Side-chain edits at the interface of a nanobody and a PAS domain-containing protein

A surface that mixes carboxylates with methionine, valine and tyrosine side chains poses a double problem: a binder must cover the nonpolar groups while leaving the charges either solvated or paired. The site considered here is such a surface, mostly helical, on a PAS domain-containing protein from Bacillota. All structures and binding outcomes described are computed, and none comes from an experiment.

Target sequence: MSDTEYFDFFKGIVDSEEGPIVICNLDYRIVYANPAANTYYSTVSPLEGKLLESLMDEEMMSKVVMSVEWFKEDKKNNKVYALHDSKHNVDMYILAIRKHNEKLIGFYGRREDRNPDRGRQFDLD

Starting nanobody (VHH, 115 residues): QLQLVESGGGLVQAGGSMRLSCAASRNIAVLSTGWHRQAPGKQRELVAKIFVHKIDYADSVKGRFTISRDNTKNTVYLQMNSLKVEDTAVYYCAAYLPISGLTYWGQGTQVTVSS

Residues are numbered sequentially along each chain, without an antibody numbering scheme. In the starting model, CDR1 of the binder places Asn27 and Ala29 at target Glu69, and Val30 at target Ser62, Val65 and Met66. In CDR2, Phe51 lies against target Glu58, Met61 and Ser62, while Val52 and His53 reach the region around target Asp27, Tyr28 and Glu53. CDR3 contributes Pro98 and Ile99 along the target helix. Each round edits the template, meaning the best design so far, and is compared with it.

Round 1. Predicted binding to the target, given I99V+G101K, rises. Binder Val99 rests against target Ser62, Lys63 and Met66, as isoleucine does. Binder Gly101 has no steady contact, whereas Lys101 just reaches target Glu59, which suggests a favorable attraction between opposite charges. This round alone cannot apportion the gain. Both edits enter the template.

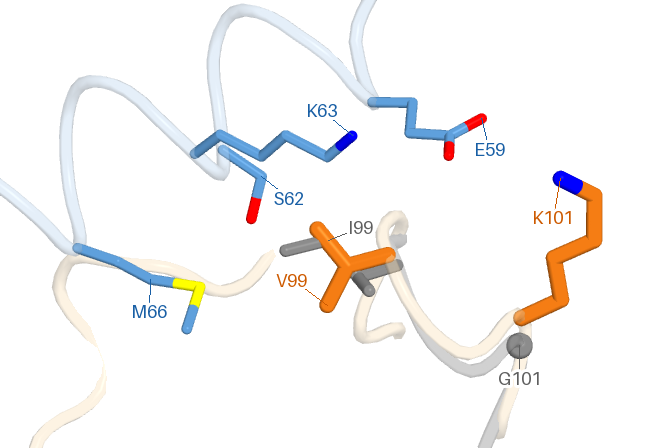
Edits I99V+G101K beside target Glu59, Ser62, Lys63 and Met66, with old side chains in gray, new ones in orange and target residues in blue. In every panel, a dashed line is a polar contact in that particular model; the text follows the consensus of the predictions, so the two can differ.

Round 2. In the modelled complex, the V99I variant binds about as favorably as the template. The restored isoleucine meets the same target residues as valine, Ser62, Lys63 and Met66, so its extra carbon appears to matter little. Because Lys101 is still present, the comparison points to G101K as the source of the previous gain. The template keeps Val99.

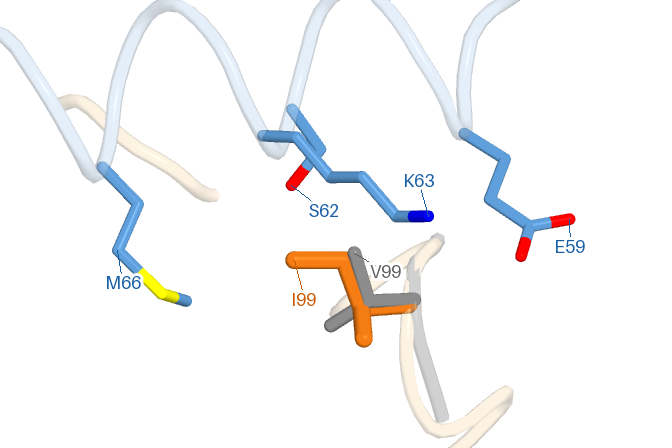
Edit V99I with target Glu59, Ser62, Lys63 and Met66.

Round 3. For variant N27S+P98S, computed affinity decreases relative to the template. Binder Asn27 forms a hydrogen bond with target Glu69, which the shorter serine only grazes. Binder Pro98 fits against target Glu58 and Ser62, whereas Ser98 makes only marginal contact with these and Glu59. A new backbone hydrogen bond between binder Lys54 and target Glu53 evidently does not compensate. Either edit could be responsible, and neither is kept.

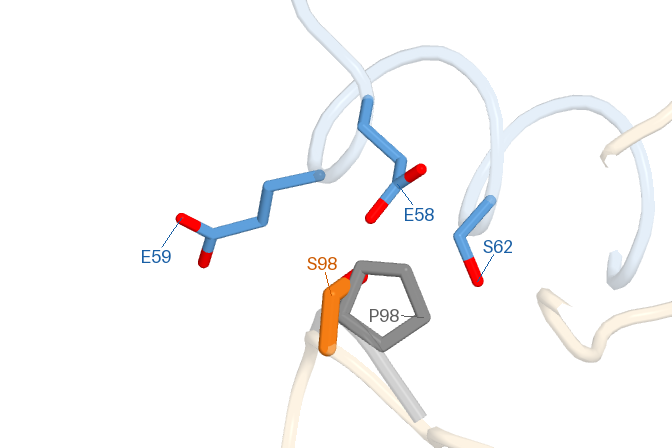
Edit P98S with target Glu58, Glu59 and Ser62.

Round 4. With V30I, predicted binding stays roughly level. Binder Ile30 preserves the backbone hydrogen bond to target Ser62 and the nonpolar contact with Val65 and Met66. This patch seems to accommodate a larger aliphatic side chain without rewarding it, and the template is unchanged.

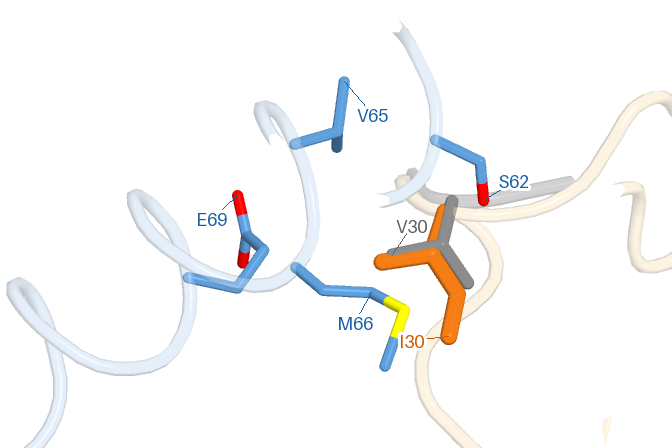
Edit V30I with target Ser62, Val65, Met66 and Glu69.

Round 5. The A29M+P98K variant is modelled to bind far less favorably than the template. Binder Met29 extends the alanine's contact with target Glu69 to Tyr28 and Val65, and binder His53 also gains contact with Tyr28. Binder Lys98, however, lies against target Glu59, giving up the proline's place on Glu58 and Ser62. Binder Val30 loses its backbone hydrogen bond to target Ser62, and binder Val99 separates from target Lys63. These wider losses suggest that the loops shift on the helix, although neither edit is isolated as the cause. Both are discarded.

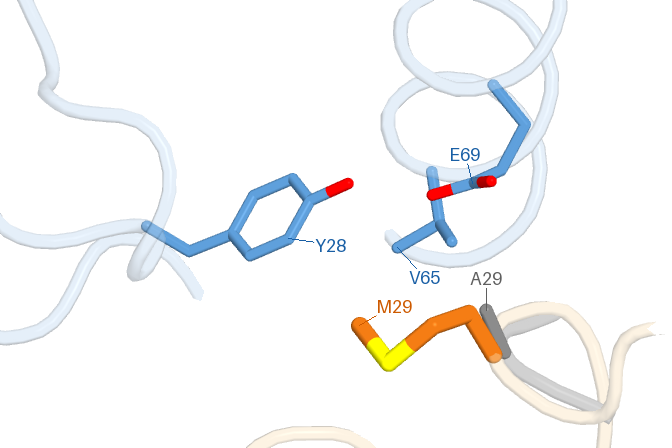
Edit A29M with target Tyr28, Val65 and Glu69.

Round 6. For variant A29D, predicted affinity falls below that of the template. Binder Asp29 still touches target Glu69, but it brings a negative charge to a position where alanine presents only a methyl group. It also forms a salt bridge with target Lys72. Repulsion from Glu69 probably outweighs that pairing, so a new salt bridge has to be judged together with the charges around it. Ala29 stays in the template.

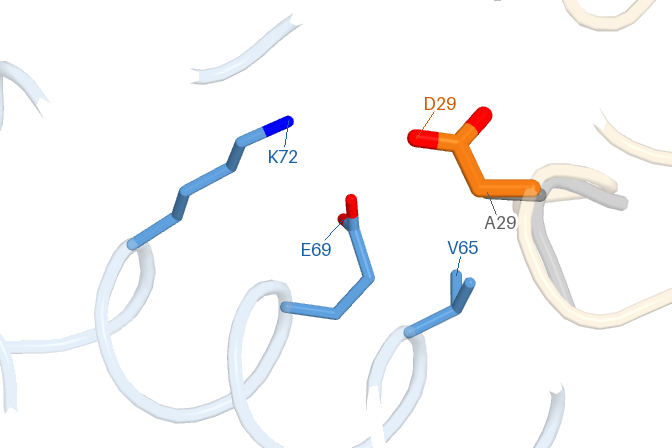
Edit A29D with target Val65, Glu69 and Lys72.

Round 7. Given F51P+Y96H, computed binding drops sharply. In the template, binder Phe51 covers target Glu58, Met61 and Ser62, while binder Tyr96 only brushes Glu58. The variant cannot be placed reliably on the target, so its contacts are unknown. Loss of the phenyl ring and the backbone restriction of proline are plausible causes, but a contribution from Y96H cannot be excluded. Neither edit is retained.

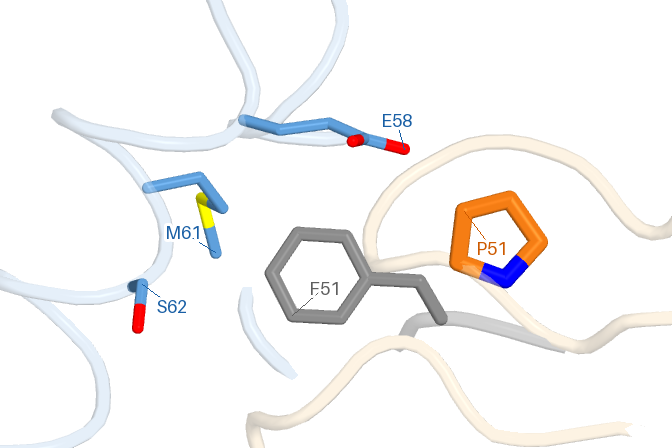
Edit F51P, laid onto the template's pose, with target Glu58, Met61 and Ser62.

Round 8. In the calculations, the V52N+K54N variant binds much less favorably than the template. Binder Val52 sits among target Tyr28, Glu53 and Met61, and binder Lys54 lies at the fringe of Glu53. No dependable bound arrangement emerges for the variant. A polar amide may suit the tyrosine and methionine poorly, and removing a positive charge near a glutamate may add to the cost. The template stands.

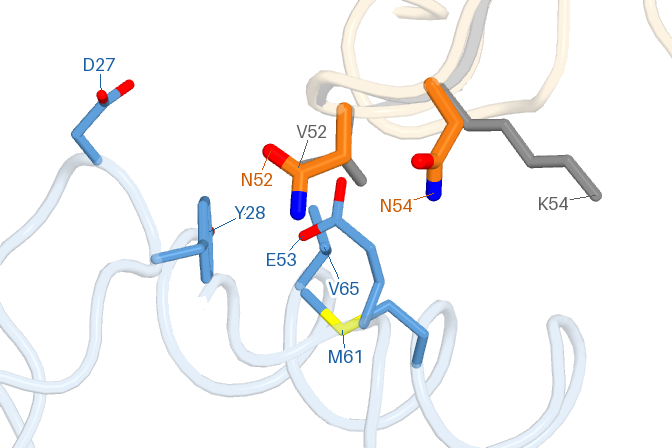
Edits V52N+K54N, laid onto the template's pose, with target Asp27, Tyr28, Glu53, Met61 and Val65.

Round 9. Variant A29L+V99Q has a lower expected affinity than the template. Binder Leu29 exchanges the alanine's close fit on target Glu69 for glancing contacts with Tyr28, Val65, Glu69 and Lys72. Binder Gln99 stays against target Lys63 and Met66 and forms a hydrogen bond to the Glu59 backbone, but no longer rests on Ser62. Binder His53 gains contact with target Tyr28. The additions apparently fail to repay the lost packing, and the pair is dropped with the share of each edit unresolved.

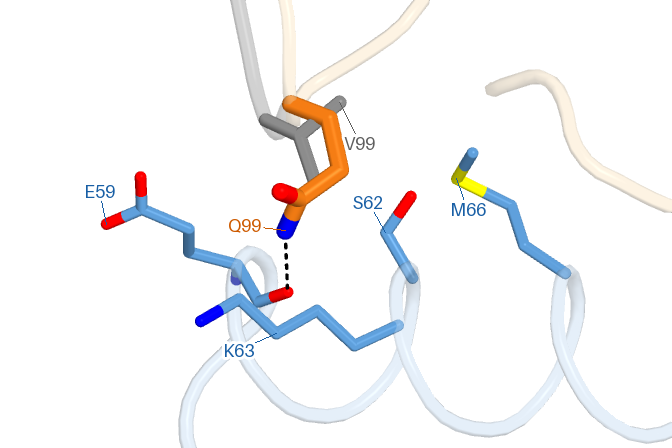
Edit V99Q with target Glu59, Ser62, Lys63 and Met66.

Round 10. Predicted binding, given V52R+H53Y, falls steeply. Binder His53 in the template forms hydrogen bonds with target Asp27 and Glu53, involving both side chains and backbone, and lies against Leu51. Tyrosine is unlikely to reproduce that geometry, and arginine may be too long and polar for the place of binder Val52 beside target Tyr28 and Met61. The variant's position on the target is too uncertain to check either explanation. Both edits are rejected.

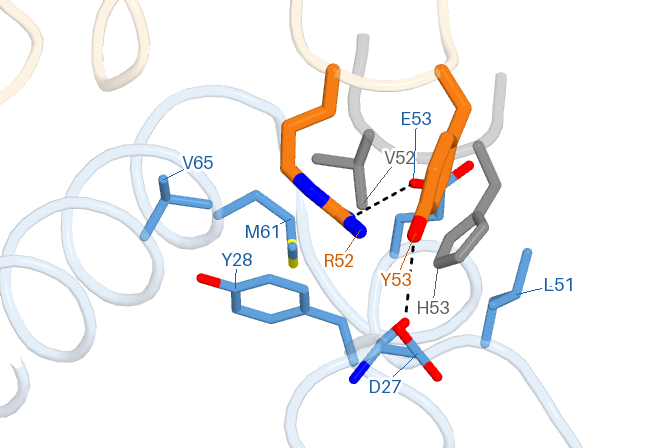
Edits V52R+H53Y with target Asp27, Tyr28, Leu51, Glu53, Met61 and Val65.

Round 11. The F51S variant is computed to bind far less favorably than the template. The binder loses the ring that spans target Glu58, Met61 and Ser62, and the model no longer settles on a trustworthy complex. This single edit shows that a change at position 51 is enough for a large loss, probably because a small polar side chain cannot replace a broad nonpolar face. Phe51 is retained.

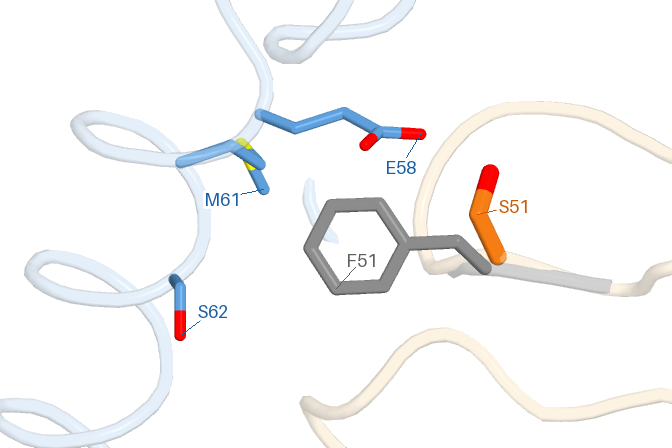
Edit F51S, laid onto the template's pose, with target Glu58, Met61 and Ser62.

Round 12. For variant V99E, modelled affinity decreases greatly relative to the template. Binder Val99 contacts target Ser62, Lys63 and Met66, whereas glutamate finds no stable partner despite the nearby lysine. Binder Pro98 also loses contact with target Glu58, although binder Lys54 settles against target Glu53. The carboxylate is plausibly repelled by target Glu58 and Glu59 and poorly matched to Met66. The edit is not carried forward.

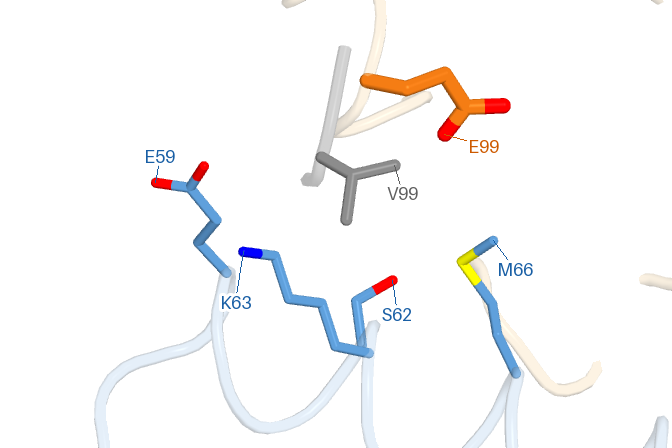
Edit V99E with target Glu59, Ser62, Lys63 and Met66.

Round 13. With V30P, predicted binding rises. Binder Pro30 keeps the valine's contacts with target Val65 and Met66 and the backbone hydrogen bond to Ser62, presumably through its carbonyl, since proline has no amide hydrogen. Binder Asn27 now fits against target Glu69 in addition to its hydrogen bond. With the contacts at position 30 unchanged, a reasonable inference is that the ring holds CDR1 in a suitable shape more firmly than valine or isoleucine can. V30P joins the template.

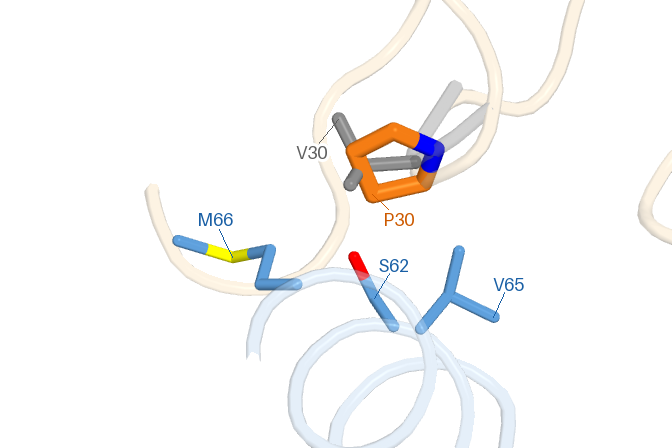
Edit V30P with target Ser62, Val65 and Met66.

Round 14. In the modelled complex, the L97N variant binds more favorably than the template. Binder Leu97 only skims target Ser62 and Met66, and Asn97 retains just the light contact with Ser62. Elsewhere, binder Pro30 gains close contact with target Ser62. The contacts of residue 97 do not explain the improvement, which may reflect an adjustment of the neighboring loops. L97N is carried forward.

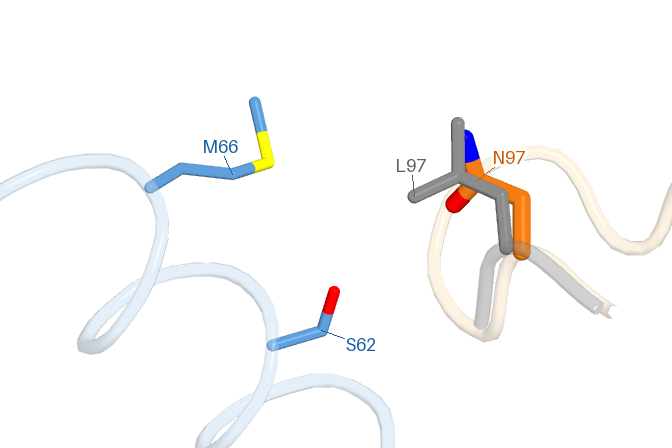
Edit L97N with target Ser62 and Met66.

Round 15. Variant F51D has a far lower predicted affinity than the template. The edit removes the binder's aromatic cover from target Glu58, Met61 and Ser62, and no reliable placement results. A carboxylate near Glu58 may be an added penalty, but uncharged serine also fares very poorly here, so loss of the large hydrophobic side chain is the simpler common explanation. The template keeps Phe51.

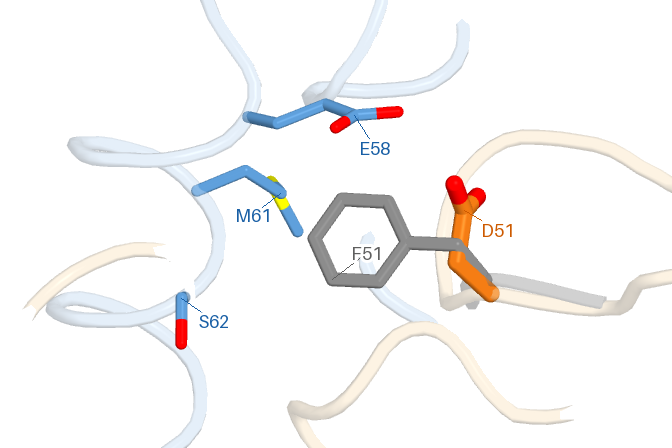
Edit F51D, laid onto the template's pose, with target Glu58, Met61 and Ser62.

Round 16. Given A29G+V99T, computed binding drops. Without the alanine methyl group, binder Gly29 leaves target Glu69 and only grazes Val65, and binder Asn27 loses its hydrogen bond to Glu69. Binder Val99, which in this template rests on target Lys63, gives way to a threonine in loose contact with Glu59, Ser62, Lys63 and Met66. A more flexible CDR1 and a more polar residue 99 could each contribute. Neither edit is adopted.

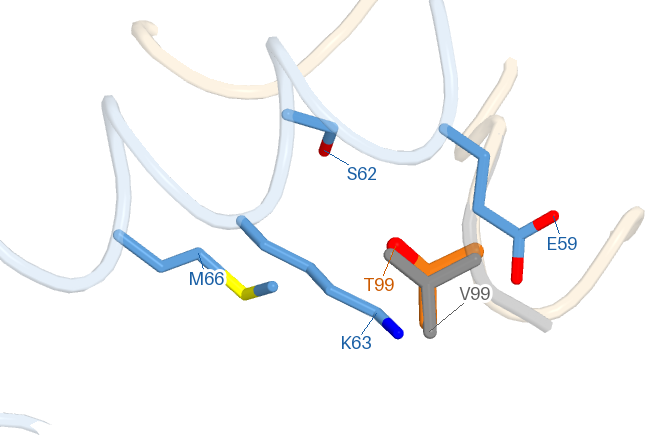
Edit V99T with target Glu59, Ser62, Lys63 and Met66.

The best design overall is the template from round 14, which carries V30P+L97N+I99V+G101K and is predicted to bind far more favorably than the starting nanobody. Its interface is modelled with confidence and includes a salt bridge between binder Lys101 and target Glu59.

Final sequence: QLQLVESGGGLVQAGGSMRLSCAASRNIAPLSTGWHRQAPGKQRELVAKIFVHKIDYADSVKGRFTISRDNTKNTVYLQMNSLKVEDTAVYYCAAYNPVSKLTYWGQGTQVTVSS

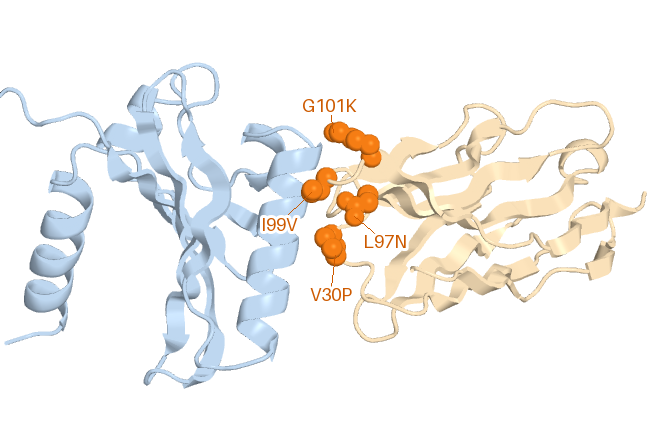
The whole final complex, with the target in pale blue, the binder in pale orange and the side chains that differ from the start as orange spheres.

The predictions favor a binder anchored through CDR2. Position 51 calls for a large hydrophobic side chain, here phenylalanine, over target Glu58, Met61 and Ser62. The favored neighbors are a compact nonpolar Val52 against target Tyr28 and Met61, and a His53 that forms hydrogen bonds with target Asp27 and Glu53, although the evidence for these two comes from paired edits.

In CDR1, the predictions favor Asn27 and a small, neutral Ala29 at target Glu69, again largely on paired evidence, with proline at position 30 over target Val65 and Met66. In CDR3, they favor asparagine over leucine at 97, retention of Pro98 against the helix, valine or isoleucine at 99, and a lysine at 101 within reach of target Glu59. The changes to avoid are acidic side chains at binder positions 29, 51 and 99, a small polar residue in place of Phe51, and combinations that trade close packing for a wider spread of loose contacts.